Target, a NIPSNAP domain-containing protein from Sphingomonadaceae: MIVEERNYSFAPADIGPFLAIYEKEGVHIAKRVLGNLLGYFRTEIGPDLNEIVHLWGFEDLNDRAVRRQALWADPEWRAFAARCPSPVRQRNRLLMPTAWSPIR

Starting design, an 87-residue minibinder: SDEEEDEEELKKLLLEMSQIYYQNQDFFGDNYSKIMKLAKKGKIDQLFDLLMKNVPPEDREVVKKFFEFVKEKDLDIYDPMQIVIGL

In silico complex, binder last:
Amino acid sequence: MIVEERNYSFAPADIGPFLAIYEKEGVHIAKRVLGNLLGYFRTEIGPDLNEIVHLWGFEDLNDRAVRRQALWADPEWRAFAARCPSPVRQRNRLLMPTAWSPIR
Amino acid sequence: SDEEEDEEELKKLLLEMSQIYYQNQDFFGDNYSKIMKLAKKGKIDQLFDLLMKNVPPEDREVVKKFFEFVKEKDLDIYDPMQIVIGL
Repeated sequence: MIVEERNYSFAPADIGPFLAIYEKEGVHIAKRVLGNLLGYFRTEIGPDLNEIVHLWGFEDLNDRAVRRQALWADPEWRAFAARCPSPVRQRNRLLMPTAWSPIR
Repeated sequence: SDEEEDEEELKKLLLEMSQIYYQNQDFFGDNYSKIMKLAKKGKIDQLFDLLMKNVPPEDREVVKKFFEFVKEKDLDIYDPMQIVIGL
């Protein structure tokens, strides 16, 4: 399993509305199509209170590519995405779990 | 059919573009809003020039092939960019 860590930074006015519409409309689609939500967080204390962090598991990069293509082919997802605030910045990376990770 | 071959080529290019995306997170991550705005407006040549200026030489051939494919097949550049770097 590989883990994608996604980090989105928002304008201060946008993070609340993004999380609200994601909870109501986005999360069920993403969970169904991407298949393995590992965690979804917002900064509570730290340098950027308008940043979210979320983690997704995939078998490999090919599995990620197939699932993301399916996500963006989903009309409900496309409608949701058109309504949500955009991040001002993303910083994402792919992680390999270590043997002792409870996520592996 | 040419449609099946095009789908396989697009899948290959999306995988290669995803690797370039992760190898160049300083550029793609910090310029997310600019890249997606250009893609949404269909500014294919401006987006191509922006990526070519900022990826290392070893990645440029894949970027060229990806943009050539999008232009040749008259695809909406916004669609594959959402797959590679979108939400």

The site spanned a helical face of the target, including Leu61, Arg64, Arg68 and Trp72, a loop around Pro87, and strands bearing Glu4, Tyr8 and residues 88 to 94. The binder approached it with helix 1, helix 4 and a short C-terminal loop. All structures and binding effects described here were computed, and none was measured.

Round 1 changed the binder's Ser33 to Tyr, Asp79 to Glu and Ile85 to Tyr, giving a poorer predicted binder than the starting design. Tyr33 packed against target Ser86 and the Tyr85 backbone bonded to target Gln90, but the longer Glu79 lost the salt bridge to target Arg78. That loss may have outweighed the additions, although the mutations were not separated.

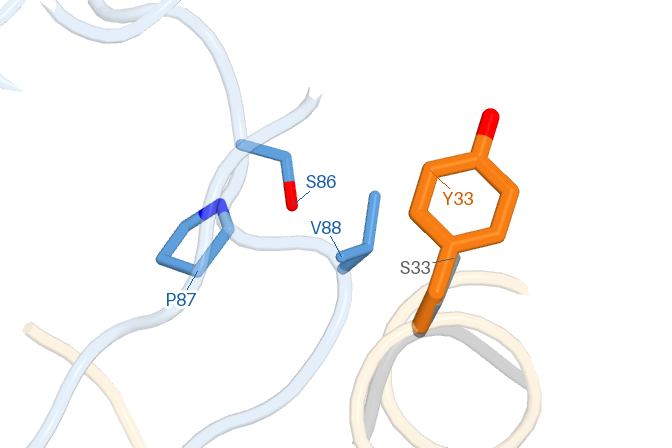
Ser33 to Tyr near target Ser86, Pro87 and Val88, with the old side chain gray, the new one orange and target residues blue, as in all close-ups. Only one of the repeated predictions is pictured each time, with dashes for its possible hydrogen bonds; the text follows the consensus of the predictions, so the two can differ.

In round 2, mutating Ile83 to Lys in helix 4 brought a predicted loss. Isoleucine had rested against target Arg68, Gln69 and Trp72, with a backbone hydrogen bond to Arg68. Lysine kept only the Gln69 contact, and the binder's Gln82 also lost its bond to Arg68. A flexible, positive side chain probably suited this niche between an arginine and an aromatic ring less well than a branched hydrocarbon.

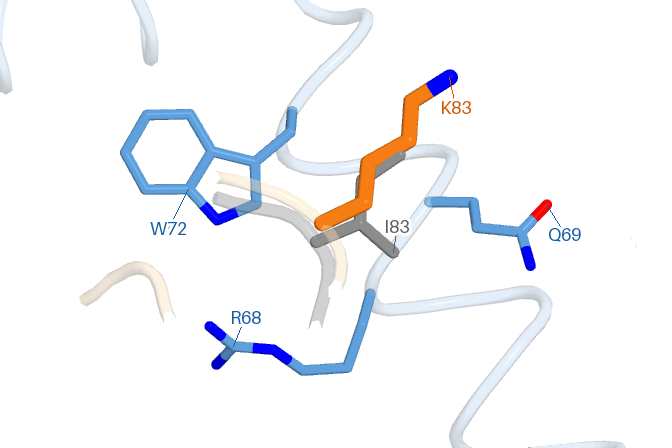
Ile83 to Lys beside target Arg68, Gln69 and Trp72.

Round 3, Leu87 to Met at the binder's C terminus, left the prediction about level. Methionine gave up target Phe18 but still met Tyr8, Cys84 and Pro87 and kept the backbone bond to Arg68. One sizeable nonpolar side chain apparently stood in for another, and the starting design remained the current lead.

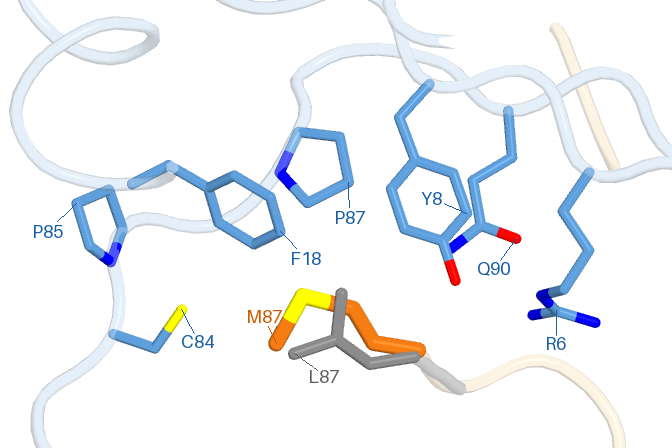
Leu87 to Met among target residues including Tyr8, Phe18, Cys84 and Pro87.

With Leu15 to Val in helix 1, round 4 came out ahead in the prediction and became the current lead. Both side chains packed against target Leu61, but the binder's Lys11, Leu14 and Gln19 now also reached target Asn62, Gln69 and Leu61, respectively. The shorter valine may have let the helix settle closer while preserving the hydrophobic contact.

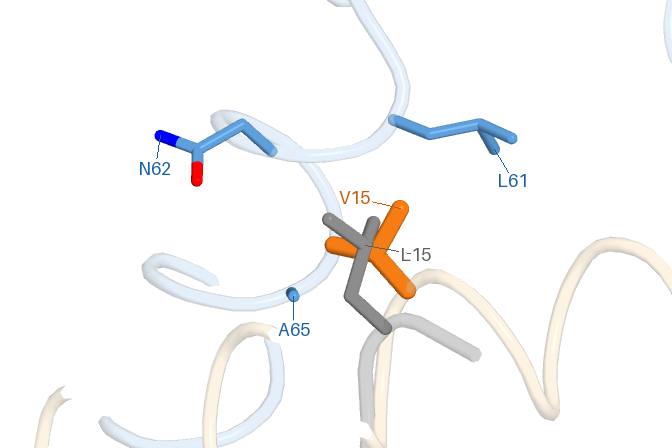
Leu15 to Val beside target Leu61, Asn62 and Ala65.

Round 5 mutated Gly86 to Glu in the terminal loop, with little predicted change. Glutamate lay against target Trp72 and hydrogen-bonded to Gln90, while the backbone bond to target Arg6 passed to the binder's Ile85. Elsewhere, Tyr22 lost its bond to target Arg64 and Gly29 its bond to target Gln90. Gains and losses seemed to cancel, and glycine stayed.

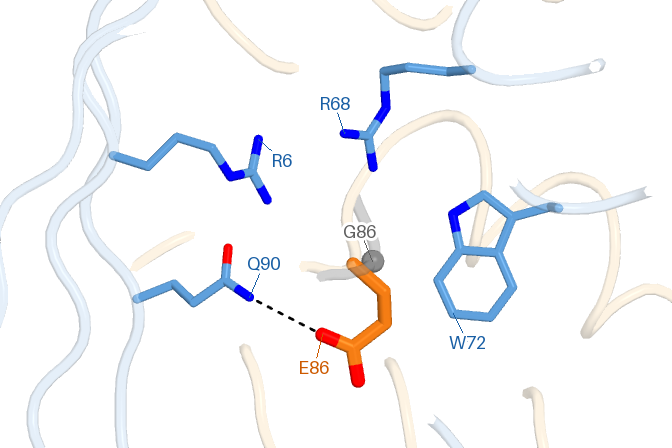
Gly86 to Glu with target Arg6, Arg68, Trp72 and Gln90.

Round 6 combined Ser18 to Tyr, Gln25 to Glu and Gln82 to Ile, and the predicted loss was large. Tyr18 added packing against target Arg64 and Ala65, and Glu25 formed a salt bridge with target Arg91. However, Glu25 no longer packed on target Asn92, Ile82 lacked the backbone bond to target Trp72, and Tyr22 lost its bond to Arg64. The contacts did not readily explain so steep a fall.

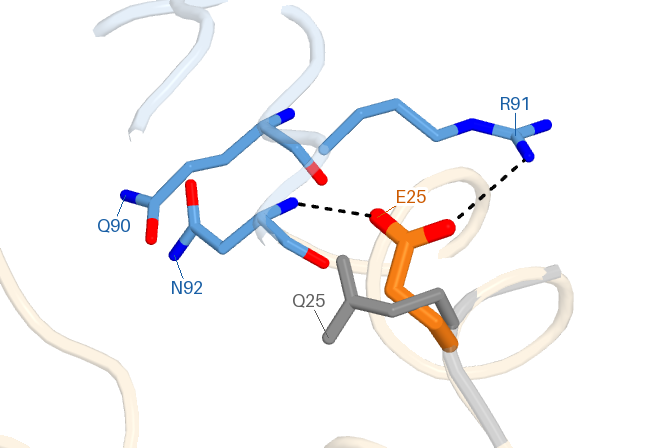
Gln25 to Glu near target Gln90, Arg91 and Asn92.

Asp30 to Glu and Ser33 to Ala, in round 7, produced a design predicted to bind about as well as the current lead. The longer acid preserved the salt bridge to target Arg91, while alanine, having no hydroxyl, dropped serine's bond to the target's Val88 backbone. That bond appeared dispensable in this combination. Neither mutation was kept.

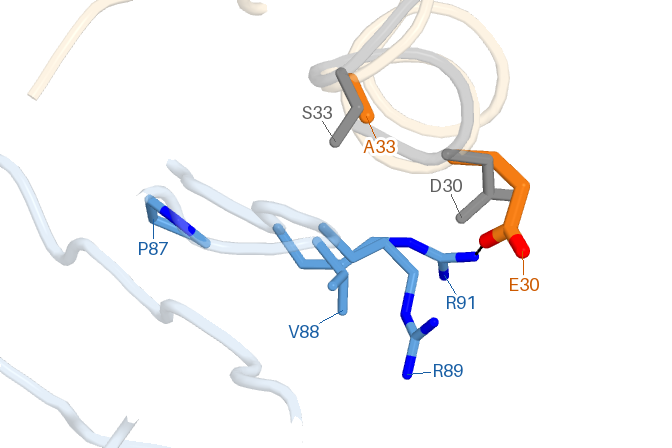
Asp30 to Glu and Ser33 to Ala with target Pro87, Val88, Arg89 and Arg91.

Round 8 introduced Gln82 to Glu and Ile85 to Asp, and was expected to yield a weaker binder. Asp85 gained a backbone bond to target Gln90. Glu82 still touched target Trp72 but lost the backbone bonds to it and to Arg68. Neither acid found a salt bridge, so the cost of drawing charges away from water may have gone unpaid.

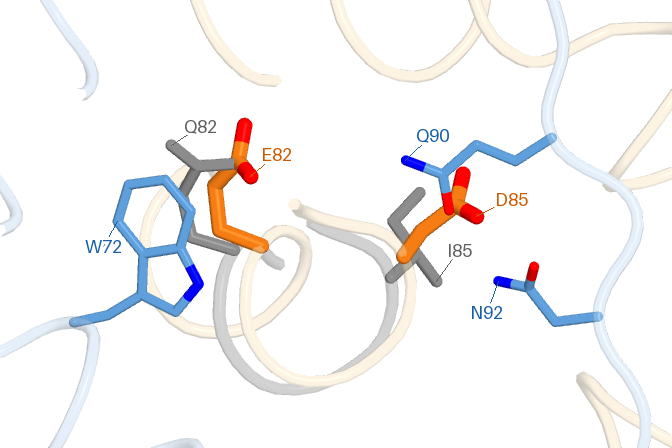
Gln82 to Glu and Ile85 to Asp near target Trp72, Gln90 and Asn92.

In round 9, Tyr22 to Gln, Asp30 to Ser and Leu87 to Arg together scored far below the current lead in the prediction. Tyr22 had spread across target Glu4, Arg64, Asn92, Arg93 and Leu94, whereas glutamine reached only Glu4 and Leu94. Ser30 reduced the salt bridge with target Arg91 to a hydrogen bond. Arg87 added bonds to target Ala81 and Ser86 but brought a charge into largely nonpolar surroundings. Any of these could have contributed.

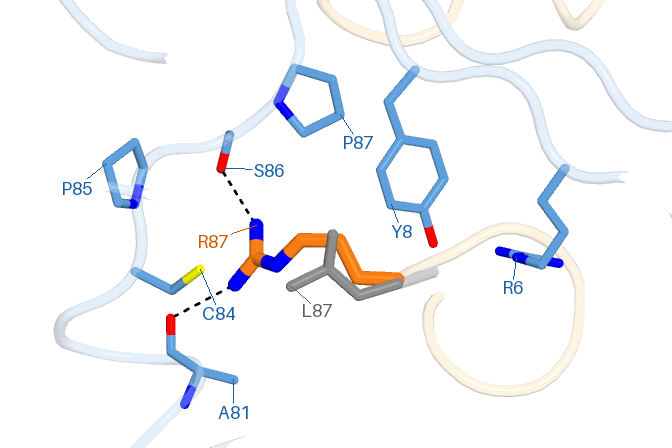
Leu87 to Arg among target residues including Tyr8, Ala81, Cys84, Ser86 and Pro87.

Round 10 made Lys11 to Gly, Tyr32 to Leu and Val84 to Ala, resulting in a much poorer predicted binder. Gly11 lost the contact with target Asn62, and Leu32 stayed on target Gln90 but left Pro87. Ala84 retained the backbone bond to target Arg64. Aromatic rings stack well on proline and glycine tends to loosen helices, so both helix 1 mutations were plausible causes.

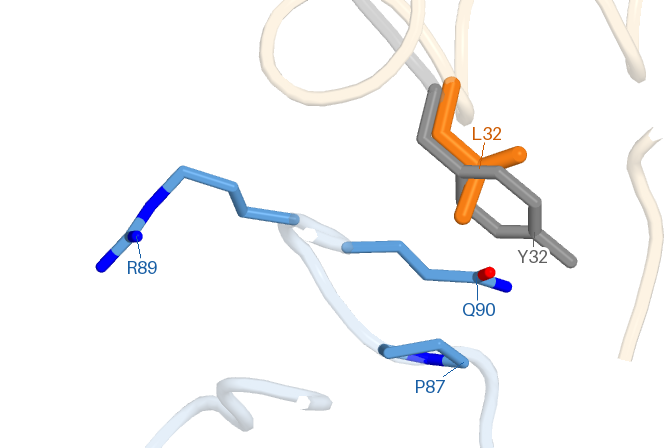
Tyr32 to Leu beside target Pro87, Arg89 and Gln90.

The mutations of round 11, Val15 to Gly, Tyr22 to Glu and Leu87 to Thr, came out far behind in the prediction. Gly15 lost hold of target Leu61, and Thr87 retained only target Tyr8. Glu22 paired with target Arg64, but it placed a negative charge near target Glu4 and gave up the ring's broad packing. Stripping nonpolar surface from separate parts of the interface probably added to that repulsion.

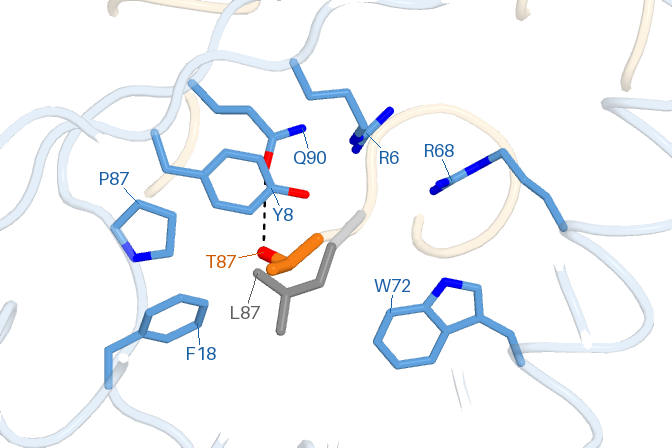
Leu87 to Thr with target residues including Tyr8, Phe18, Arg68 and Pro87.

Round 12 reverted Val15 to Leu and changed Tyr22 to Phe, for no clear predicted gain or loss. Leu15 still packed on target Leu61. Phenylalanine could not hydrogen-bond to target Glu4 or Arg64, yet it covered tyrosine's whole patch and reached Leu61 as well. This suggested that the ring mattered more than the hydroxyl, though the accompanying reversion blurred the comparison. The current lead was unchanged.

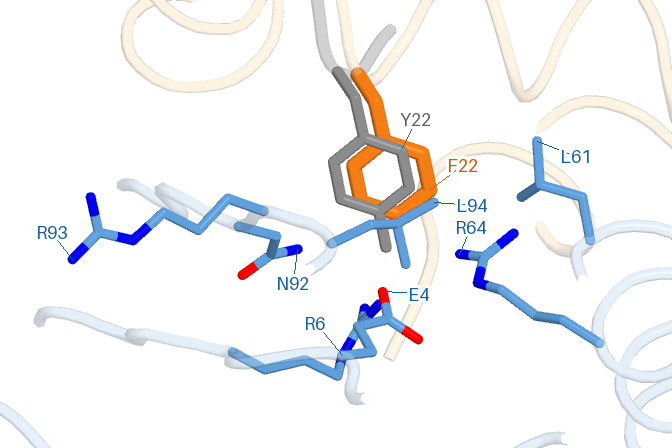
Tyr22 to Phe among target residues including Glu4, Leu61, Arg64, Asn92 and Leu94.

Round 13 tested Asp26 to Ala alone, and predicted binding stayed about the same. Alanine only grazed target Arg91, where aspartate had formed a salt bridge. The binder's Asp30 still paired with that arginine, which may have made the acid at position 26 redundant. The mutation was not carried forward.

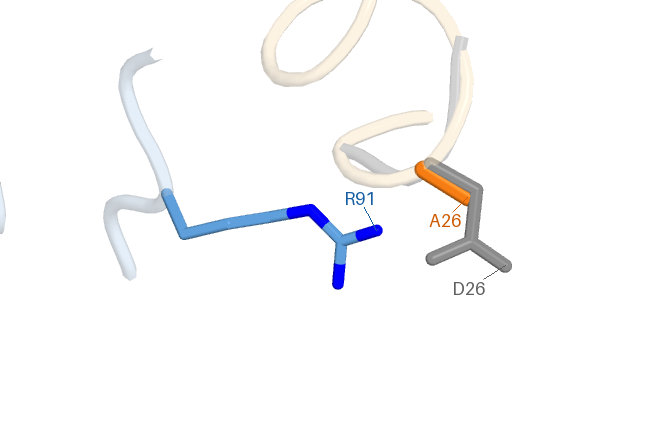
Asp26 to Ala beside target Arg91.

Leu14 to Met with Val84 to Asn, in round 14, also drew level with the current lead in the prediction and was not kept. Met14 made no lasting contact where leucine had touched target Gln69. Asn84 preserved the bond to target Arg64, which ran through the binder's backbone and so required no particular side chain.

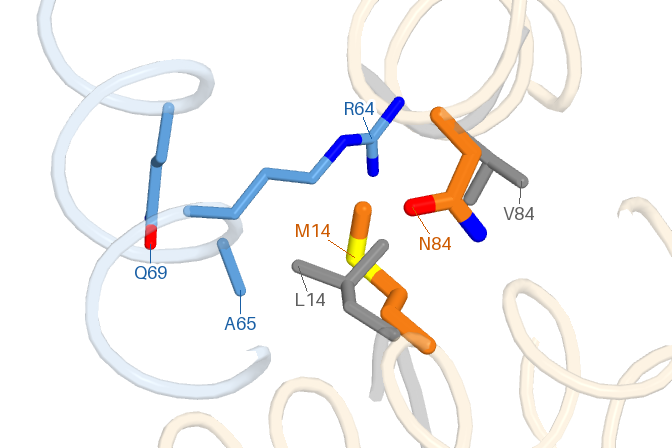
Val84 to Asn and Leu14 to Met near target Arg64, Ala65 and Gln69.

Round 15 paired Leu14 to Ile with Gln82 to Asn, and this better predicted binder became the current lead. The contact at position 14 shifted from target Gln69 to Ala65. The shorter Asn82 still packed on target Trp72 and kept the backbone bonds to it and to Arg68. Elsewhere, Val15 replaced Lys11 against target Asn62, and Leu87 touched target Phe18. A snugger fit was possible, but neither mutation could be credited alone.

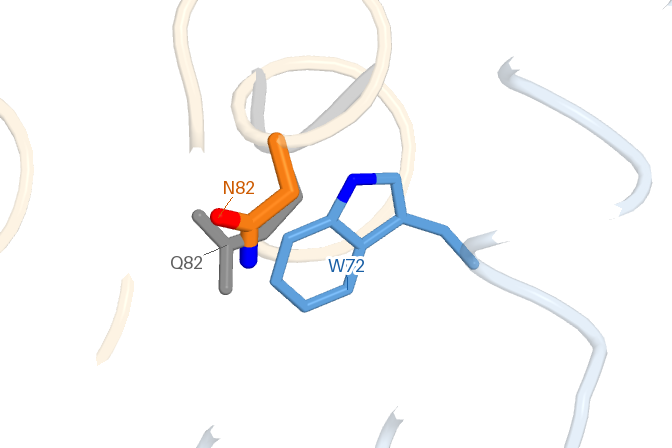
Gln82 to Asn beside target Trp72.

In round 16, Asn82 to His scored below the current lead in predicted binding. Histidine kept the packing on target Trp72 and the backbone bond to Arg68, but lost the backbone bond to Trp72. Isoleucine and glutamate had lost it too, suggesting that a neutral amide side chain best accommodated this backbone geometry.

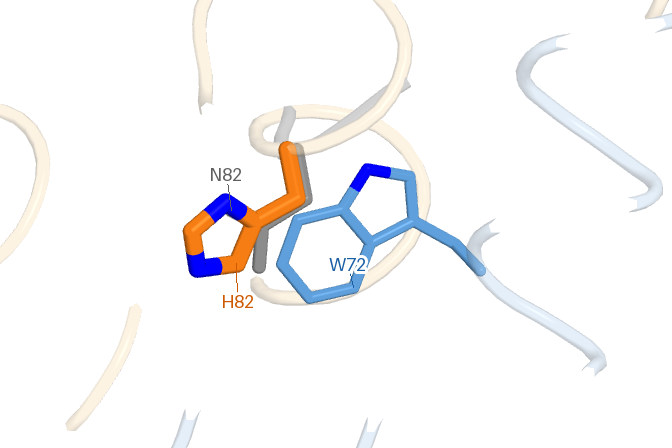
Asn82 to His beside target Trp72.

Round 17, Val84 to Leu and Gly86 to Ala, made little difference to the prediction and was set aside. The backbone bonds from these positions to target Arg64, Arg6 and Arg68 survived, and the new methyl of Ala86 met target Trp72. The binder's Leu87 lost its contacts with target Tyr8, Arg68 and Pro87, perhaps offset by Lys11 engaging target Asn62 and Val66.

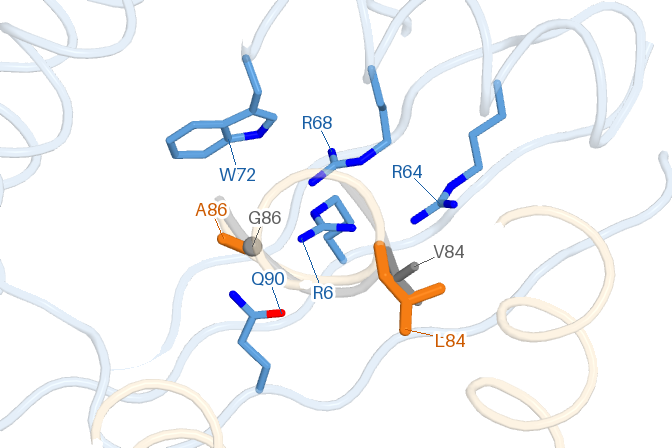
Gly86 to Ala and Val84 to Leu with target Arg6, Arg64, Arg68, Trp72 and Gln90.

After Tyr22 to Arg and Asp26 to Glu in round 18, the design was expected to be a weaker binder. Arg22 formed a salt bridge with target Glu4 but sat near the like-charged Arg64, and of tyrosine's packing it kept only Leu94. Glu26 lost the bridge to target Arg91. Since that bridge had been expendable in round 13, position 22 was the likelier cause: either charge there met a repelling neighbor.

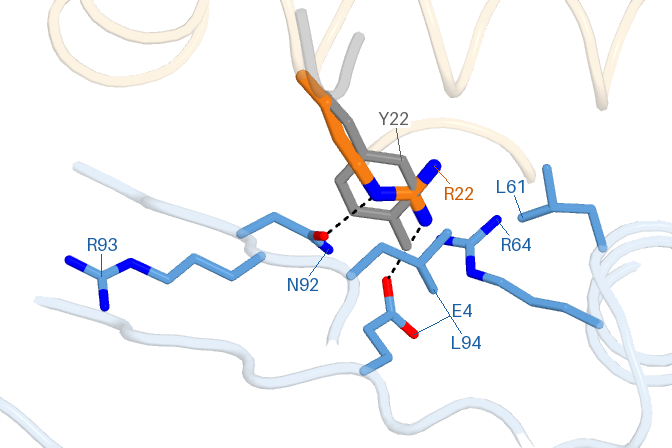
Tyr22 to Arg among target residues including Glu4, Arg64, Asn92 and Leu94.

Round 19 combined Gln25 to Asn, Ser33 to Pro and Pro80 to Gln for a predicted gain, and all were carried forward. Asn25 kept its packing and hydrogen bond with target Asn92 while adding contact with Arg91. Pro33 set its nonpolar ring against target Val88, which serine had only brushed. Position 80 made no lasting target contact before or after. Closer packing along the strand may have helped, though no mutation was isolated.

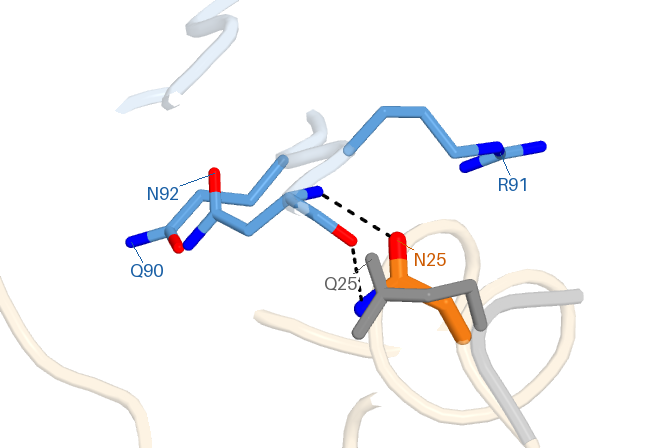
Gln25 to Asn near target Gln90, Arg91 and Asn92.

The round 19 design was the best overall, a far better predicted binder than the start, with a confidently modelled interface. It carried Leu14 to Ile, Leu15 to Val, Gln25 to Asn, Ser33 to Pro, Pro80 to Gln and Gln82 to Asn.

Its sequence was: SDEEEDEEELKKLIVEMSQIYYQNNDFFGDNYPKIMKLAKKGKIDQLFDLLMKNVPPEDREVVKKFFEFVKEKDLDIYDQMNIVIGL

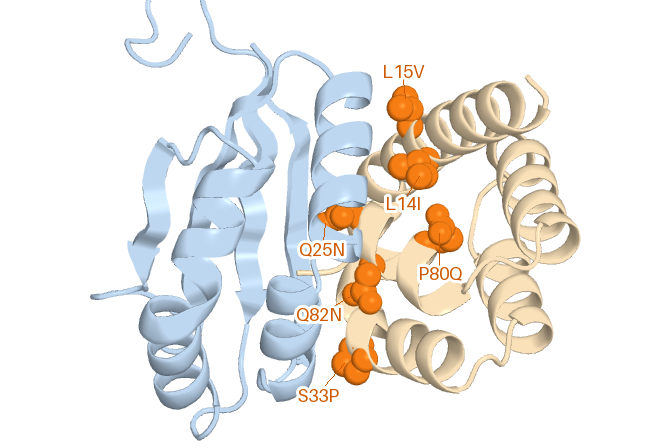
The final complex, with the target pale blue, the binder pale orange and side chains differing from the start as orange spheres.

Along helix 1, the predictions favored compact hydrophobic residues at positions 14 and 15 against target Ala65 and Leu61, and an uncharged aromatic ring at 22 between target Glu4 and Arg64. The best design met the target's strand with Asn25 and Pro33, laid Tyr32 on target Pro87, and offered acids to target Arg91, of which Asp26 was dispensable.

Toward the C terminus, they favored a neutral amide at 82 and isoleucine at 83 against target Trp72 and Arg68, with leucine or methionine at 87 near target Tyr8 and Pro87. Asp79 supplied a salt bridge to target Arg78, while positions 84 and 86 worked mainly through the backbone and tolerated several side chains. The clearest things to avoid were lysine at 83 and histidine at 82. On the weaker evidence of combined mutations, the predictions also disfavored losing the rings at 22 and 32, glycine in the contacting part of helix 1 at 11 or 15, and polar residues at 87.